The target was ferredoxin from an unclassified member of the Verrucomicrobiota.

Target sequence: MADKNSKQPLNVPGAWYVDTTCTMCRTCLEEAPNLLKTNDDETAVYFVKQPEGDAETAAAQRSMEVCPTLAIANDGCDSCQTRQMTQKYFLSNLLFLASF

Starting nanobody, numbered sequentially along the chain: QVQLVESGGGSVQAGGSLRLSCAASGRTESIISDAWFRQAPGKERENVAVIRWIYDTIYYAESVKGRFTISRDNAKNTVYLQMNSLKPEDTAVYYCAAYVLTEYDYSGRKIDDYWGQGTQVTVSS

This is the structural model for those sequences.
């Protein structure tokens, strides 16, 4: 899973992000071309827009699934998801969150 | 520090099957995922299948779903791509890739990628 503490710096705010394990395979750009761009030195990708609606969310989901290193995730904003989740998705309020 | 060797490529008629193998050697215990990519002449390399063995998840490109199967034999450190119902558009050089977690620092985890030499698959009609 991607590490929300190691996000690429150009990600726009929101739940979706690319972390530093991106190896620039470019496959995610093919899945979500409206949401992802390469940075200026072409060393990583980042989210230029957070997904809106079902189609963009599906594209973001595909970009996450295609990534060989799982450098893309949607847990980047704890306050952006306020609905109650099952225990397996809920993040604790400890200093660092131990993954399950 | 990981070496990958593909095998199993060749020529086959449309509708046929091939099994590609990717044998890994070296520090294989650090591999967190394996993938197959392909590149046809004049086209960009595209992701075909990924197996993320540490998370037990698999990805397939839409163009190969239902026809291709990625698997791994941990005892042999070998990843396979079973290709069934082959089509002329599957003609490409197929590459295996392995992703290795090599260090962890303030900027996050570092992953290196390793690639095989490629094996040609040619599907004739």
């Amino acid at each position: 899973m991607a590490d929300k503490n190691s996000k690429q710096p150009l990600n726009v705010p929101g739940a979706w992000y690319v972390d530093t394990t991106c190896t620039m395979c470019r496959t995610c750009l093919e899945e979500a071309p409206n949401l992802l761009k390469t940075n200026d030195d072409e060393t990583a990708v980042y989210f230029v827009k957070q997904p809106e609606g079902d189609a963009e969310t599906a594209a973001a989901q595909r970009s996450m699934e295609v990534c060989p290193t799982l450098a893309i995730a949607n847990d980047g904003c704890d306050s952006c998801q306020t609905r109650q989740m099952t225990q397996k998705y809920f993040l604790s309020n400890l200093l660092f969150l131990a993954s399950f | 520090q990981v070496q990958l060797v593909e095998s199993g490529g060749g020529s086959v008629q449309a509708g046929g099957s091939l099994r590609l193998s990717c044998a890994a050697s070296g520090r294989t215990e650090s591999i967190i995922s394996d993938a197959w990519f392909r590149q046809a002449p004049g086209k960009e390399r595209e992701n075909v299948a990924v197996i993320r063995w540490i998370y037990d998840t698999i990805y397939y490109a839409e163009s190969v779903k239902g026809r291709f199967t990625i698997s791994r034999d941990n005892a042999k450190n070998t990843v396979y791509l079973q290709m069934n119902s082959l089509k002329p558009e599957d003609t490409a050089v197929y590459y295996c890739a392995a992703y290795v977690l090599t260090e962890y620092d303030y900027s996050g985890r570092k992953i290196d990628d390793y690639w095989g030499q490629g094996t040609q698959v040619t599907v004739s009609s």

All structures and effects on binding described here were computed predictions, and none was measured.

The first candidate carried p.Tyr55Pro in the binder's CDR2, with p.Tyr99Asp and p.Ile111Leu in CDR3. The starting design, which served as the parent sequence, had no reliable pose on the target, so the original residues had no assignable contacts. Predicted affinity decreased. The candidate also lacked a dependable pose, which left the decline unexplained.

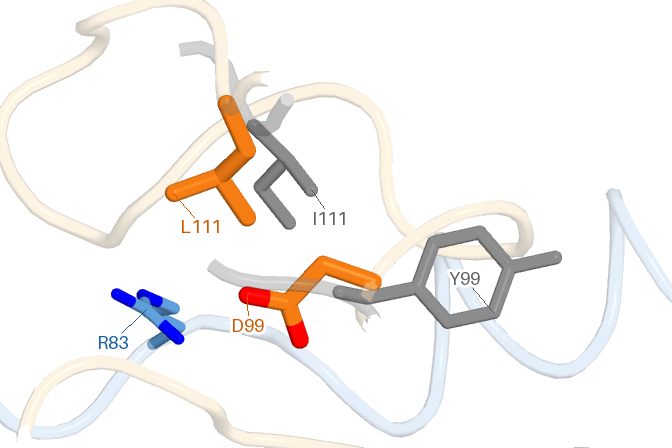
Binder mutations p.Ile111Leu and p.Tyr99Asp near target Arg83, with the old binder overlaid on the new pose and, as in every close-up, old side chains gray, new ones orange and target residues blue. The close-ups each come from a single predicted structure, whose polar contacts are dashed; only those that persist from model to model count as bonds in the text.

The next candidate combined p.Arg52Trp in CDR2 with p.Ser107His, p.Arg109Tyr and p.Asp113Asn in CDR3, again at positions without known partners. This set tended to worsen predicted binding. Three charges had been removed and aromatic rings added, but no credible complex emerged to show which change mattered.

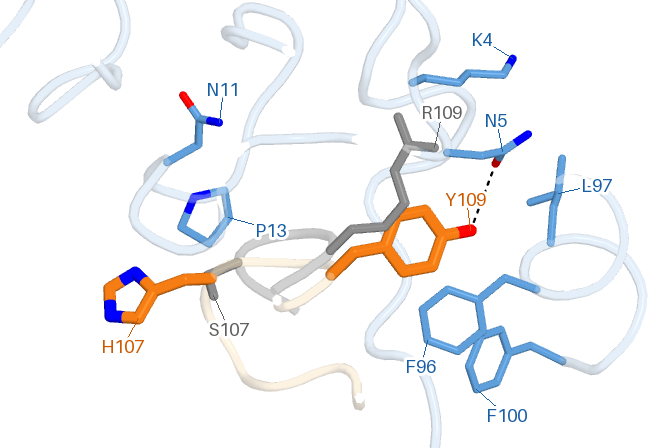
Binder mutations p.Arg109Tyr and p.Ser107His, with target residues including Lys4, Asn5, Phe96 and Leu97.

Mutation p.Ser33Gly in CDR1 was tried with p.Tyr99Ser and p.Ser107Pro in CDR3, still without contacts to go on. The model suggested looser binding than for the parent sequence. Glycine frees a backbone and proline restrains it, but the pose remained too uncertain to link either effect to the result.

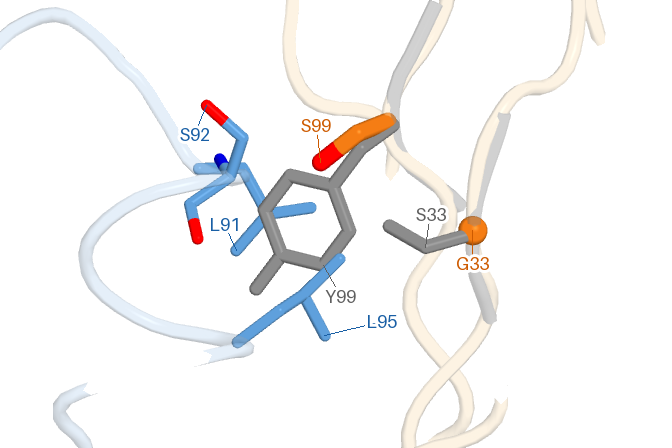
Binder mutations p.Tyr99Ser and p.Ser33Gly, with target Leu91, Ser92 and Leu95.

On its own, p.Tyr99Val replaced a CDR3 aromatic ring of undefined role with a small branched side chain. The prediction read as a probable loss in affinity. No reliable pose appeared, but the single mutation indicated that tyrosine suited this position better than valine did.

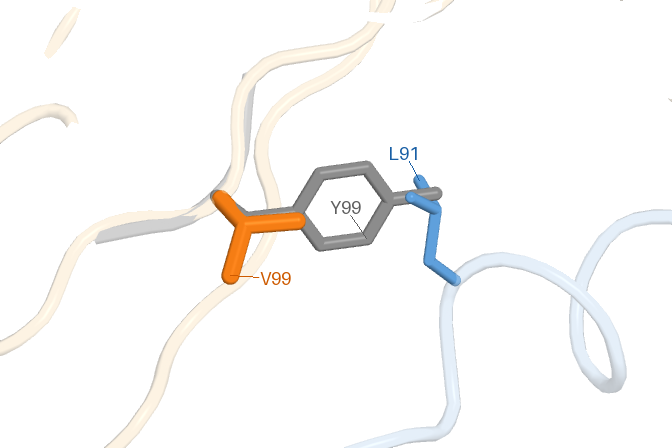
Binder mutation p.Tyr99Val, with target Leu91.

Another candidate joined p.Val50Trp, p.Arg52Met and p.Tyr59Asn in CDR2 to p.Ile111Leu in CDR3. None of the old residues had an established partner. For this variant, the interface was predicted to bind worse. Its placement on the target was again unresolved, so no structural cause could be given.

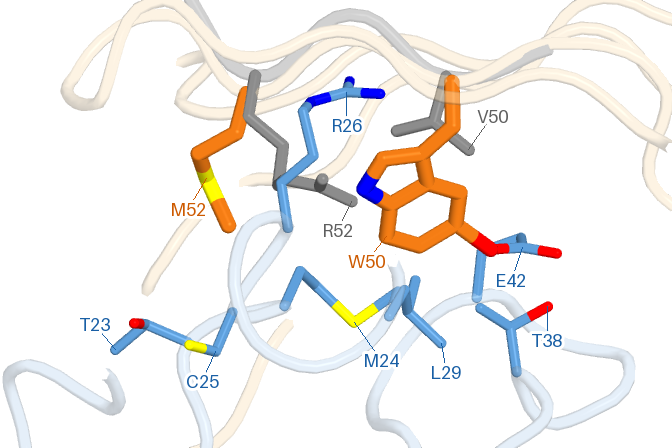
Binder mutations p.Arg52Met and p.Val50Trp, with target residues including Thr23, Met24, Cys25 and Arg26.

Mutation p.Gly108Tyr put a large ring at a CDR3 position that had no side chain and no known contact. When it was made, predicted binding stayed about the same. The pose was still uncertain, and the starting design remained the parent sequence.

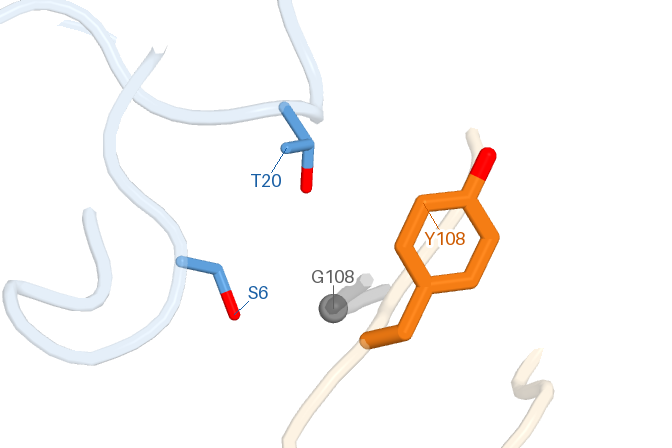
Binder mutation p.Gly108Tyr, with target Ser6 and Thr20.

Variant p.Arg52Asn exchanged a long, positively charged CDR2 residue, whose contacts were unknown, for a short neutral amide. Predicted affinity increased greatly, and this candidate became the parent sequence. A well-defined complex now appeared, with binder Asn52 hydrogen bonded to the backbone of target Glu65 and Cys67. An amide can both donate and accept hydrogen bonds at short range, so asparagine probably fitted against this stretch of main chain where arginine was too long.

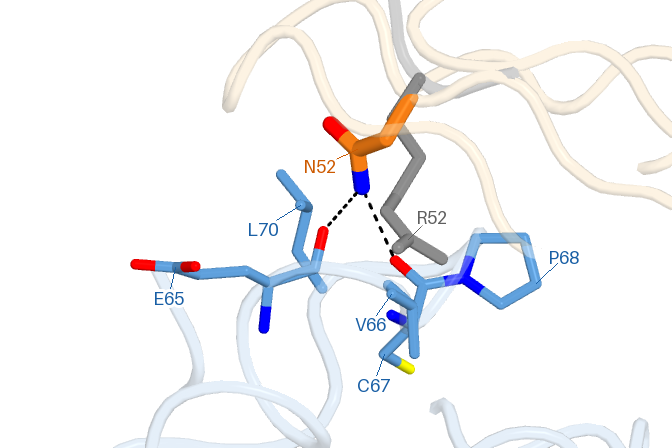
Binder mutation p.Arg52Asn, with target Glu65, Val66, Cys67, Pro68 and Leu70.

The CDR2 mutations p.Ile54Gln, p.Tyr55Lys, p.Thr57Ile and p.Ile58Pro were considered together. In the parent sequence, Ile54 rested on target Leu70, and Tyr55 covered target Met64, Glu65 and Leu70. Binder Thr57 lay against target Glu65 and hydrogen bonded to its backbone, while the backbone of Ile58 bonded to target Arg62. The set worsened predicted binding sharply. Binder Gln54 and Lys55 only grazed the target, Ile57 kept the packing without the hydrogen bond, and Pro58 held no lasting contact. Binder Tyr59 also left target Glu31, although Asn52 gained contact with target Leu70. Polar side chains were probably poor covers for the nonpolar Met64 and Leu70, though no one mutation could be blamed.

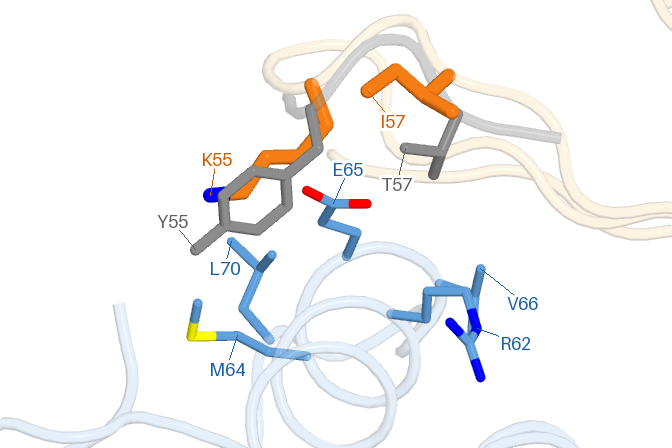
Binder mutations p.Tyr55Lys and p.Thr57Ile, with target Arg62, Met64, Glu65, Val66 and Leu70.

The following candidate carried p.Thr57Pro, p.Ile58Phe and p.Tyr59Phe in CDR2 and p.Arg109Phe in CDR3. Binder Thr57 and Ile58 had bonded to target Glu65 and Arg62, and Tyr59 had lain across target Thr27, Glu30, Glu31 and Val66, hydrogen bonding to Glu30. Binder Arg109 had formed a salt bridge with target Asp19 and hydrogen bonds to Thr21 and the backbone of Met1, Thr69 and Leu70. The model suggested much looser binding and no longer settled on a pose. Phenylalanine can supply neither a tyrosine's hydroxyl nor an arginine's charge and donors, so the combined loss of polar bonds was a plausible cause.

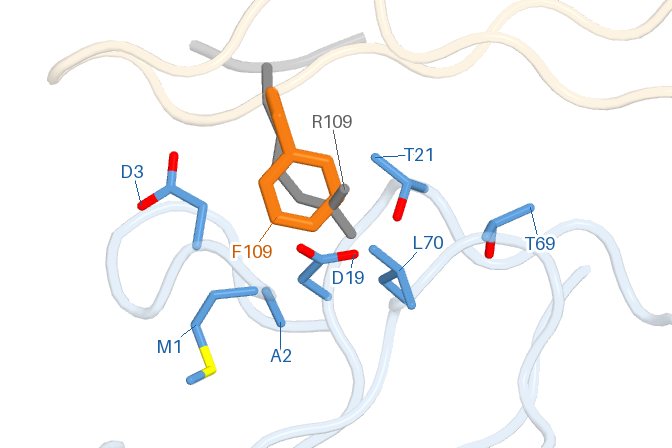
Binder mutation p.Arg109Phe overlaid on the parent's pose, with target residues including Met1, Asp19, Thr21, Thr69 and Leu70.

Mutation p.Asn52Phe altered only the CDR2 residue that bonded to the backbone of target Glu65 and Cys67. The computed verdict was a large loss in affinity, and the defined pose disappeared. Phenylalanine is bulkier and cannot form those bonds. Together with the earlier arginine, tryptophan and methionine at this position, it suggested that the site needed a side chain both small and polar.

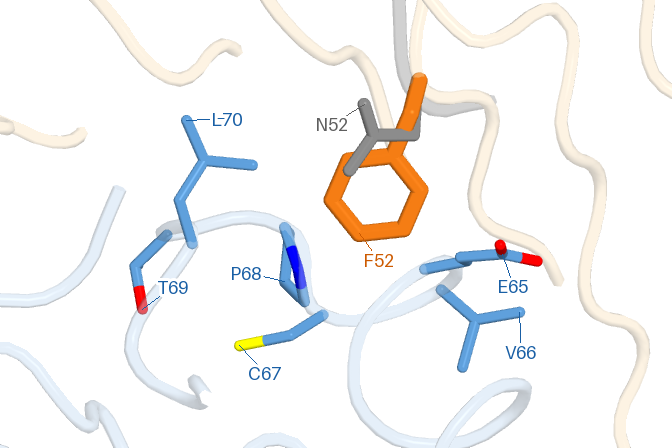
Binder mutation p.Asn52Phe overlaid on the parent's pose, with target residues Glu65 through Leu70.

Three conservative mutations came next: p.Thr57Ser in CDR2, and p.Arg109Lys and p.Ile111Val in CDR3. Binder Thr57 had bonded to the backbone of target Glu65, Arg109 had held the polar network around target Asp19, and Ile111 had rested on target Thr21 and Thr69. This variant was predicted to bind better and became the parent sequence. Binder Lys109 preserved the salt bridge and hydrogen bonds, while trading its packing on target Met1 for Asp3. Binder Val111 kept both threonine contacts, and Ser57 stayed against target Glu65 without the hydrogen bond. Elsewhere, binder Asn52 gained packing on target Glu65, and Tyr104 on target Met1. Slightly smaller side chains may have let the loops sit closer, but their contributions were not separable.

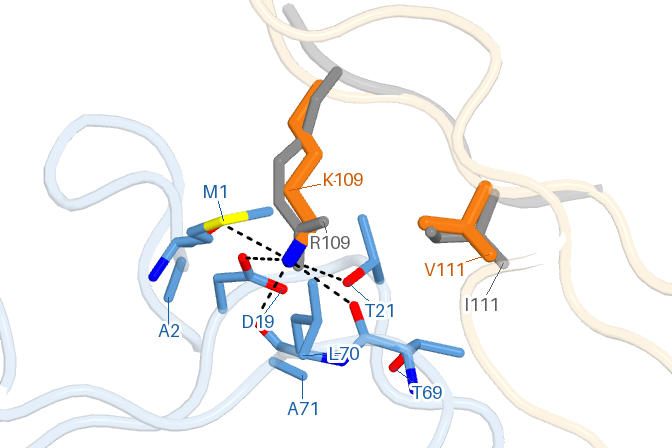
Binder mutations p.Arg109Lys and p.Ile111Val, with target residues including Met1, Asp19, Thr21, Thr69 and Leu70.

Mutation p.Ile54Val in CDR2 was combined with p.Leu101Phe and the reversion p.Val111Ile in CDR3. Binder Ile54 had touched target Leu70 and Leu97, with a backbone hydrogen bond to Asn93. Binder Leu101 had brushed target Met1 and Leu94, and Val111 had met the same two threonines. With these changes, predicted binding went down. Binder Val54 retained only target Leu70, Phe101 found no stable partner, and Tyr104 left target Met1. Since Ile111 kept the contacts of valine, thinner packing at the other positions seemed the likelier cause.

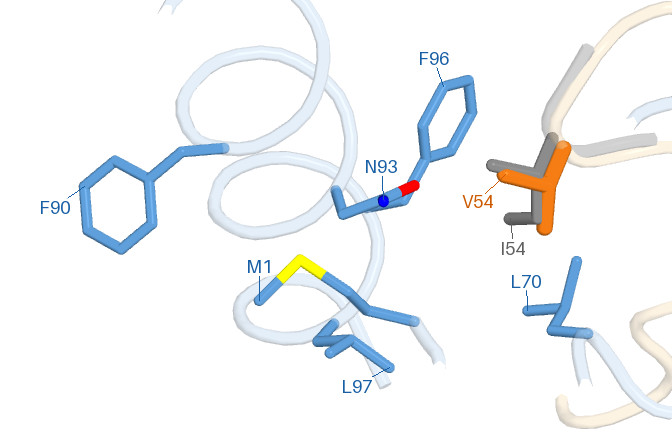
Binder mutation p.Ile54Val, with target residues including Leu70, Asn93 and Leu97.

Variant p.Tyr55His changed a single CDR2 ring, which had covered target Met64, Glu65, Leu70 and Phe90. Predicted affinity decreased steeply. Binder His55 made only glancing contact with target Met1 and Leu70, while Tyr104 lost its packing on target Met1 and Lys109 its hydrogen bond to that residue. The smaller, more polar imidazole apparently could not cover this largely nonpolar surface, and the disturbance reached CDR3.

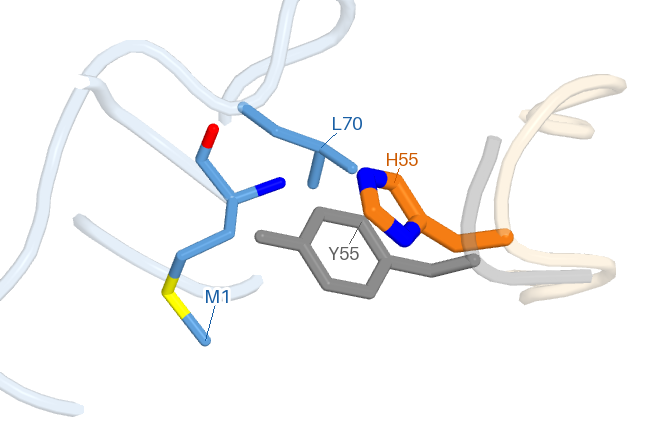
Binder mutation p.Tyr55His, with target Met1 and Leu70.

The next set comprised p.Ile32Arg and p.Ser33Gln in CDR1, with p.Tyr99Val and p.Lys109Leu in CDR3. Binder Ile32 had lain on target Thr69 and Leu70, Ser33 had hydrogen bonded to the backbone of target Pro68, and Tyr99 had pressed against target Pro68 and Thr69. Binder Lys109 had paired with target Asp19. Predicted binding worsened markedly, and no trustworthy pose survived. All four residues had met the target loop from Pro68 to Leu70, so changing their size or polarity at once probably dismantled the center of the interface.

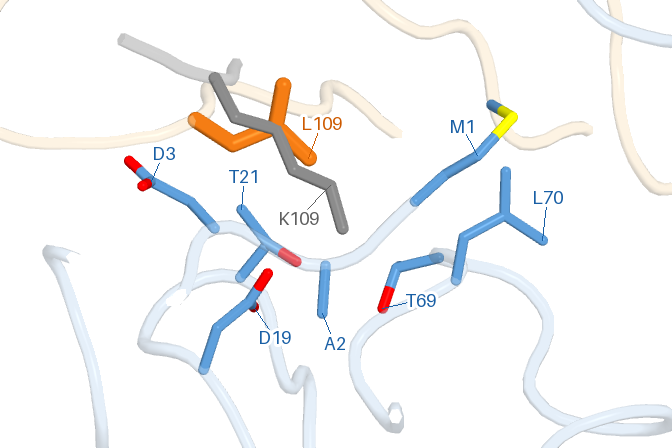
Binder mutation p.Lys109Leu overlaid on the parent's pose, with target residues including Met1, Asp3, Asp19, Thr21 and Thr69.

Mutation p.Tyr55His was then tested with p.Ser57Arg in CDR2 and p.Tyr104Leu in CDR3. Besides the broad contact of Tyr55, the parent sequence had placed Ser57 against target Glu65 and Tyr104 against target Met1 and Leu94. The modeled complex suggested looser binding. Binder His55 touched only target Glu65, Arg57 formed a salt bridge with that glutamate, and Leu104 had no persistent contact. The decline was milder than with p.Tyr55His alone, so the new ion pair may have offset part of the lost packing.

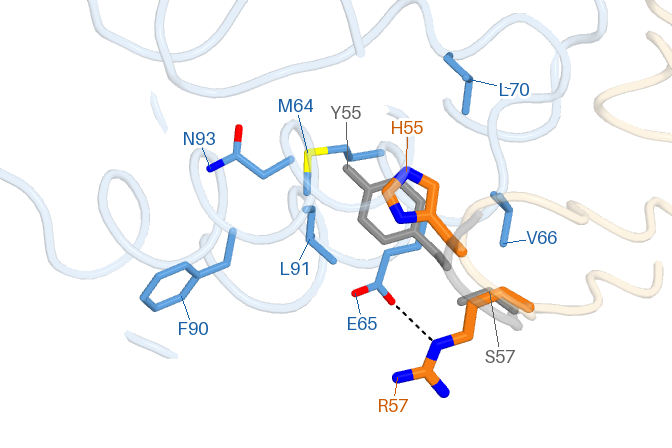
Binder mutations p.Tyr55His and p.Ser57Arg, with target residues including Met64, Glu65, Leu70 and Phe90.

A further candidate carried p.Trp53Phe and p.Tyr59His in CDR2, with p.Glu103Arg and p.Gly108Pro in CDR3. Binder Trp53 and Glu103 had no stable contacts, and Gly108 had only skimmed target Asp3. In this parent sequence, Tyr59 lay on target Thr27, Glu30, Glu31 and Val66 without a hydrogen bond. The prediction read as a gain in affinity, and all four mutations were carried forward. Binder His59 kept that packing and hydrogen bonded to both glutamates, a role suited to its two ring nitrogens. Binder Pro108 lightly touched target Asp3 and Ser6, and may have stiffened the loop, since neighboring Ser107 and the Lys109 backbone both gained hydrogen bonds to Asp3. Binder Phe53 and Arg103 made no steady contact, and no mutation could be credited individually.

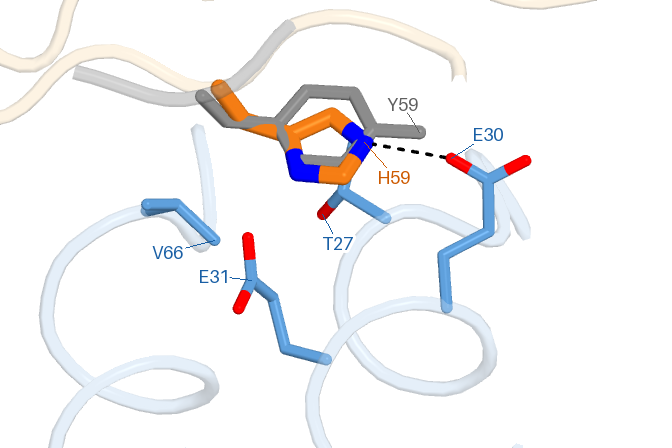
Binder mutation p.Tyr59His, with target Thr27, Glu30, Glu31 and Val66.

The CDR2 reversion p.Ser57Thr was joined to p.Tyr104Glu and p.Pro108Asn in CDR3. The old residues had rested on target Glu65, rested on target Met1, and grazed target Asp3 and Ser6, respectively. For this variant, the interface was predicted to bind worse. Binder Thr57 recovered its hydrogen bond to the backbone of target Glu65, but Glu104 lost contact and Asn108 only brushed target Asp3. Binder Ser107 lost its bond to target Asp3, while Asn47 and Asn52 lost packing on target Thr27 and Glu65. One restored bond apparently could not repay these scattered losses.

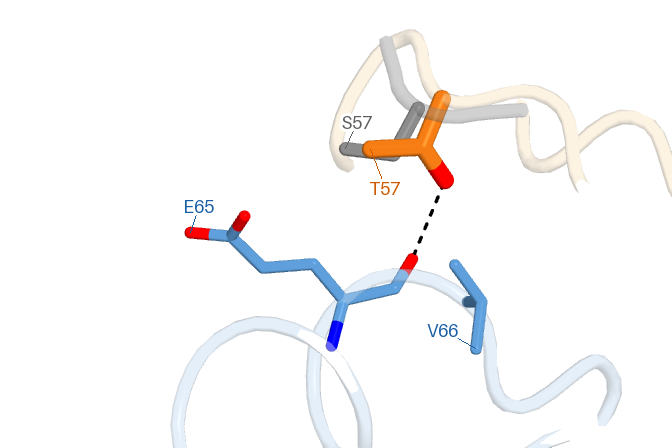
Binder mutation p.Ser57Thr, with target Glu65 and Val66.

Mutations p.Ile32Trp, p.Tyr55Met, p.His59Thr and p.Tyr99Asn spanned all three CDRs. Binder Ile32, Tyr55 and Tyr99 had together covered target Met64, Glu65 and Pro68 through Leu70, while His59 had bonded to target Glu30 and Glu31. When all four were made, predicted binding went far down and the pose became indeterminate. Removing three contacting rings while enlarging position 32 probably spoiled the fit of the surfaces.

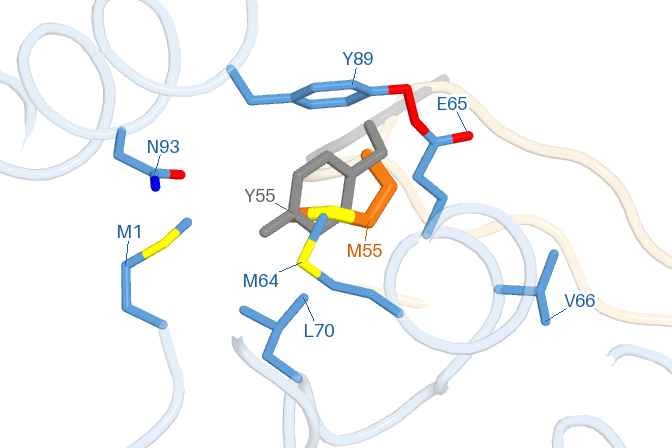
Binder mutation p.Tyr55Met overlaid on the parent's pose, with target residues including Met64, Glu65, Val66 and Leu70.

Variant p.Ile32Lys introduced a charge in CDR1, where isoleucine had packed against target Thr69 and Leu70. Predicted affinity decreased. Binder Lys32 held no stable contact, although Ser57 gained a hydrogen bond to target Glu65 and Leu101 reached target Leu70. This uncharged patch offered lysine no ionic partner and probably suited a compact hydrophobic residue better.

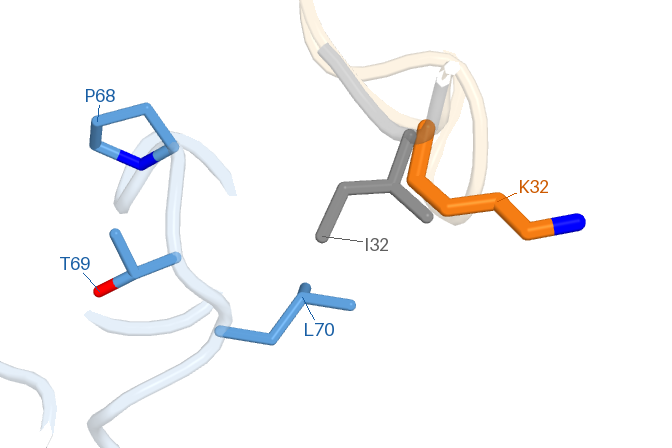
Binder mutation p.Ile32Lys, with target Pro68, Thr69 and Leu70.

The best design overall thus carried p.Arg52Asn, p.Trp53Phe, p.Thr57Ser, p.Tyr59His, p.Glu103Arg, p.Gly108Pro, p.Arg109Lys and p.Ile111Val. It was predicted to bind far better than the starting nanobody, through a confidently modeled interface.

Its sequence was: QVQLVESGGGSVQAGGSLRLSCAASGRTESIISDAWFRQAPGKERENVAVINFIYDSIHYAESVKGRFTISRDNAKNTVYLQMNSLKPEDTAVYYCAAYVLTRYDYSPKKVDDYWGQGTQVTVSS

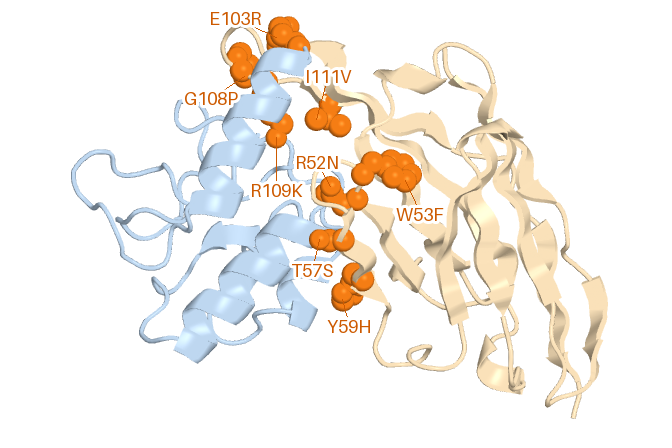
The whole final complex, with the target pale blue, the binder pale orange and side chains that differ from the start shown as orange spheres.

The predictions favored a binder that enclosed the target segment from Met64 to Leu70. Single mutations gave the clearest evidence, supporting a short amide at binder position 52 for the target backbone, a tyrosine at 55 over target Met64 and Leu70, and a compact hydrophobic residue at 32 against target Thr69 and Leu70. Binder Ser33, Val50, Ile54, Tyr99 and Val111 completed the packing on the loop from Pro68 to Leu70, and framework Phe37 and Asn47 touched target Cys25 and Thr27.

Around that core, the favored design matched the target's acidic residues with polar partners, although this evidence came from combined mutations. It placed a positive residue at binder position 109 for target Asp19 and nearby backbone, histidine at 59 for target Glu30 and Glu31, and serine at 107, next to Pro108, for target Asp3. The predictions argued against bulk at binder position 52, charge at 32, giving up the tyrosines at 55 and 99, and combinations that made 109 nonpolar or traded broad packing for a single new polar bond.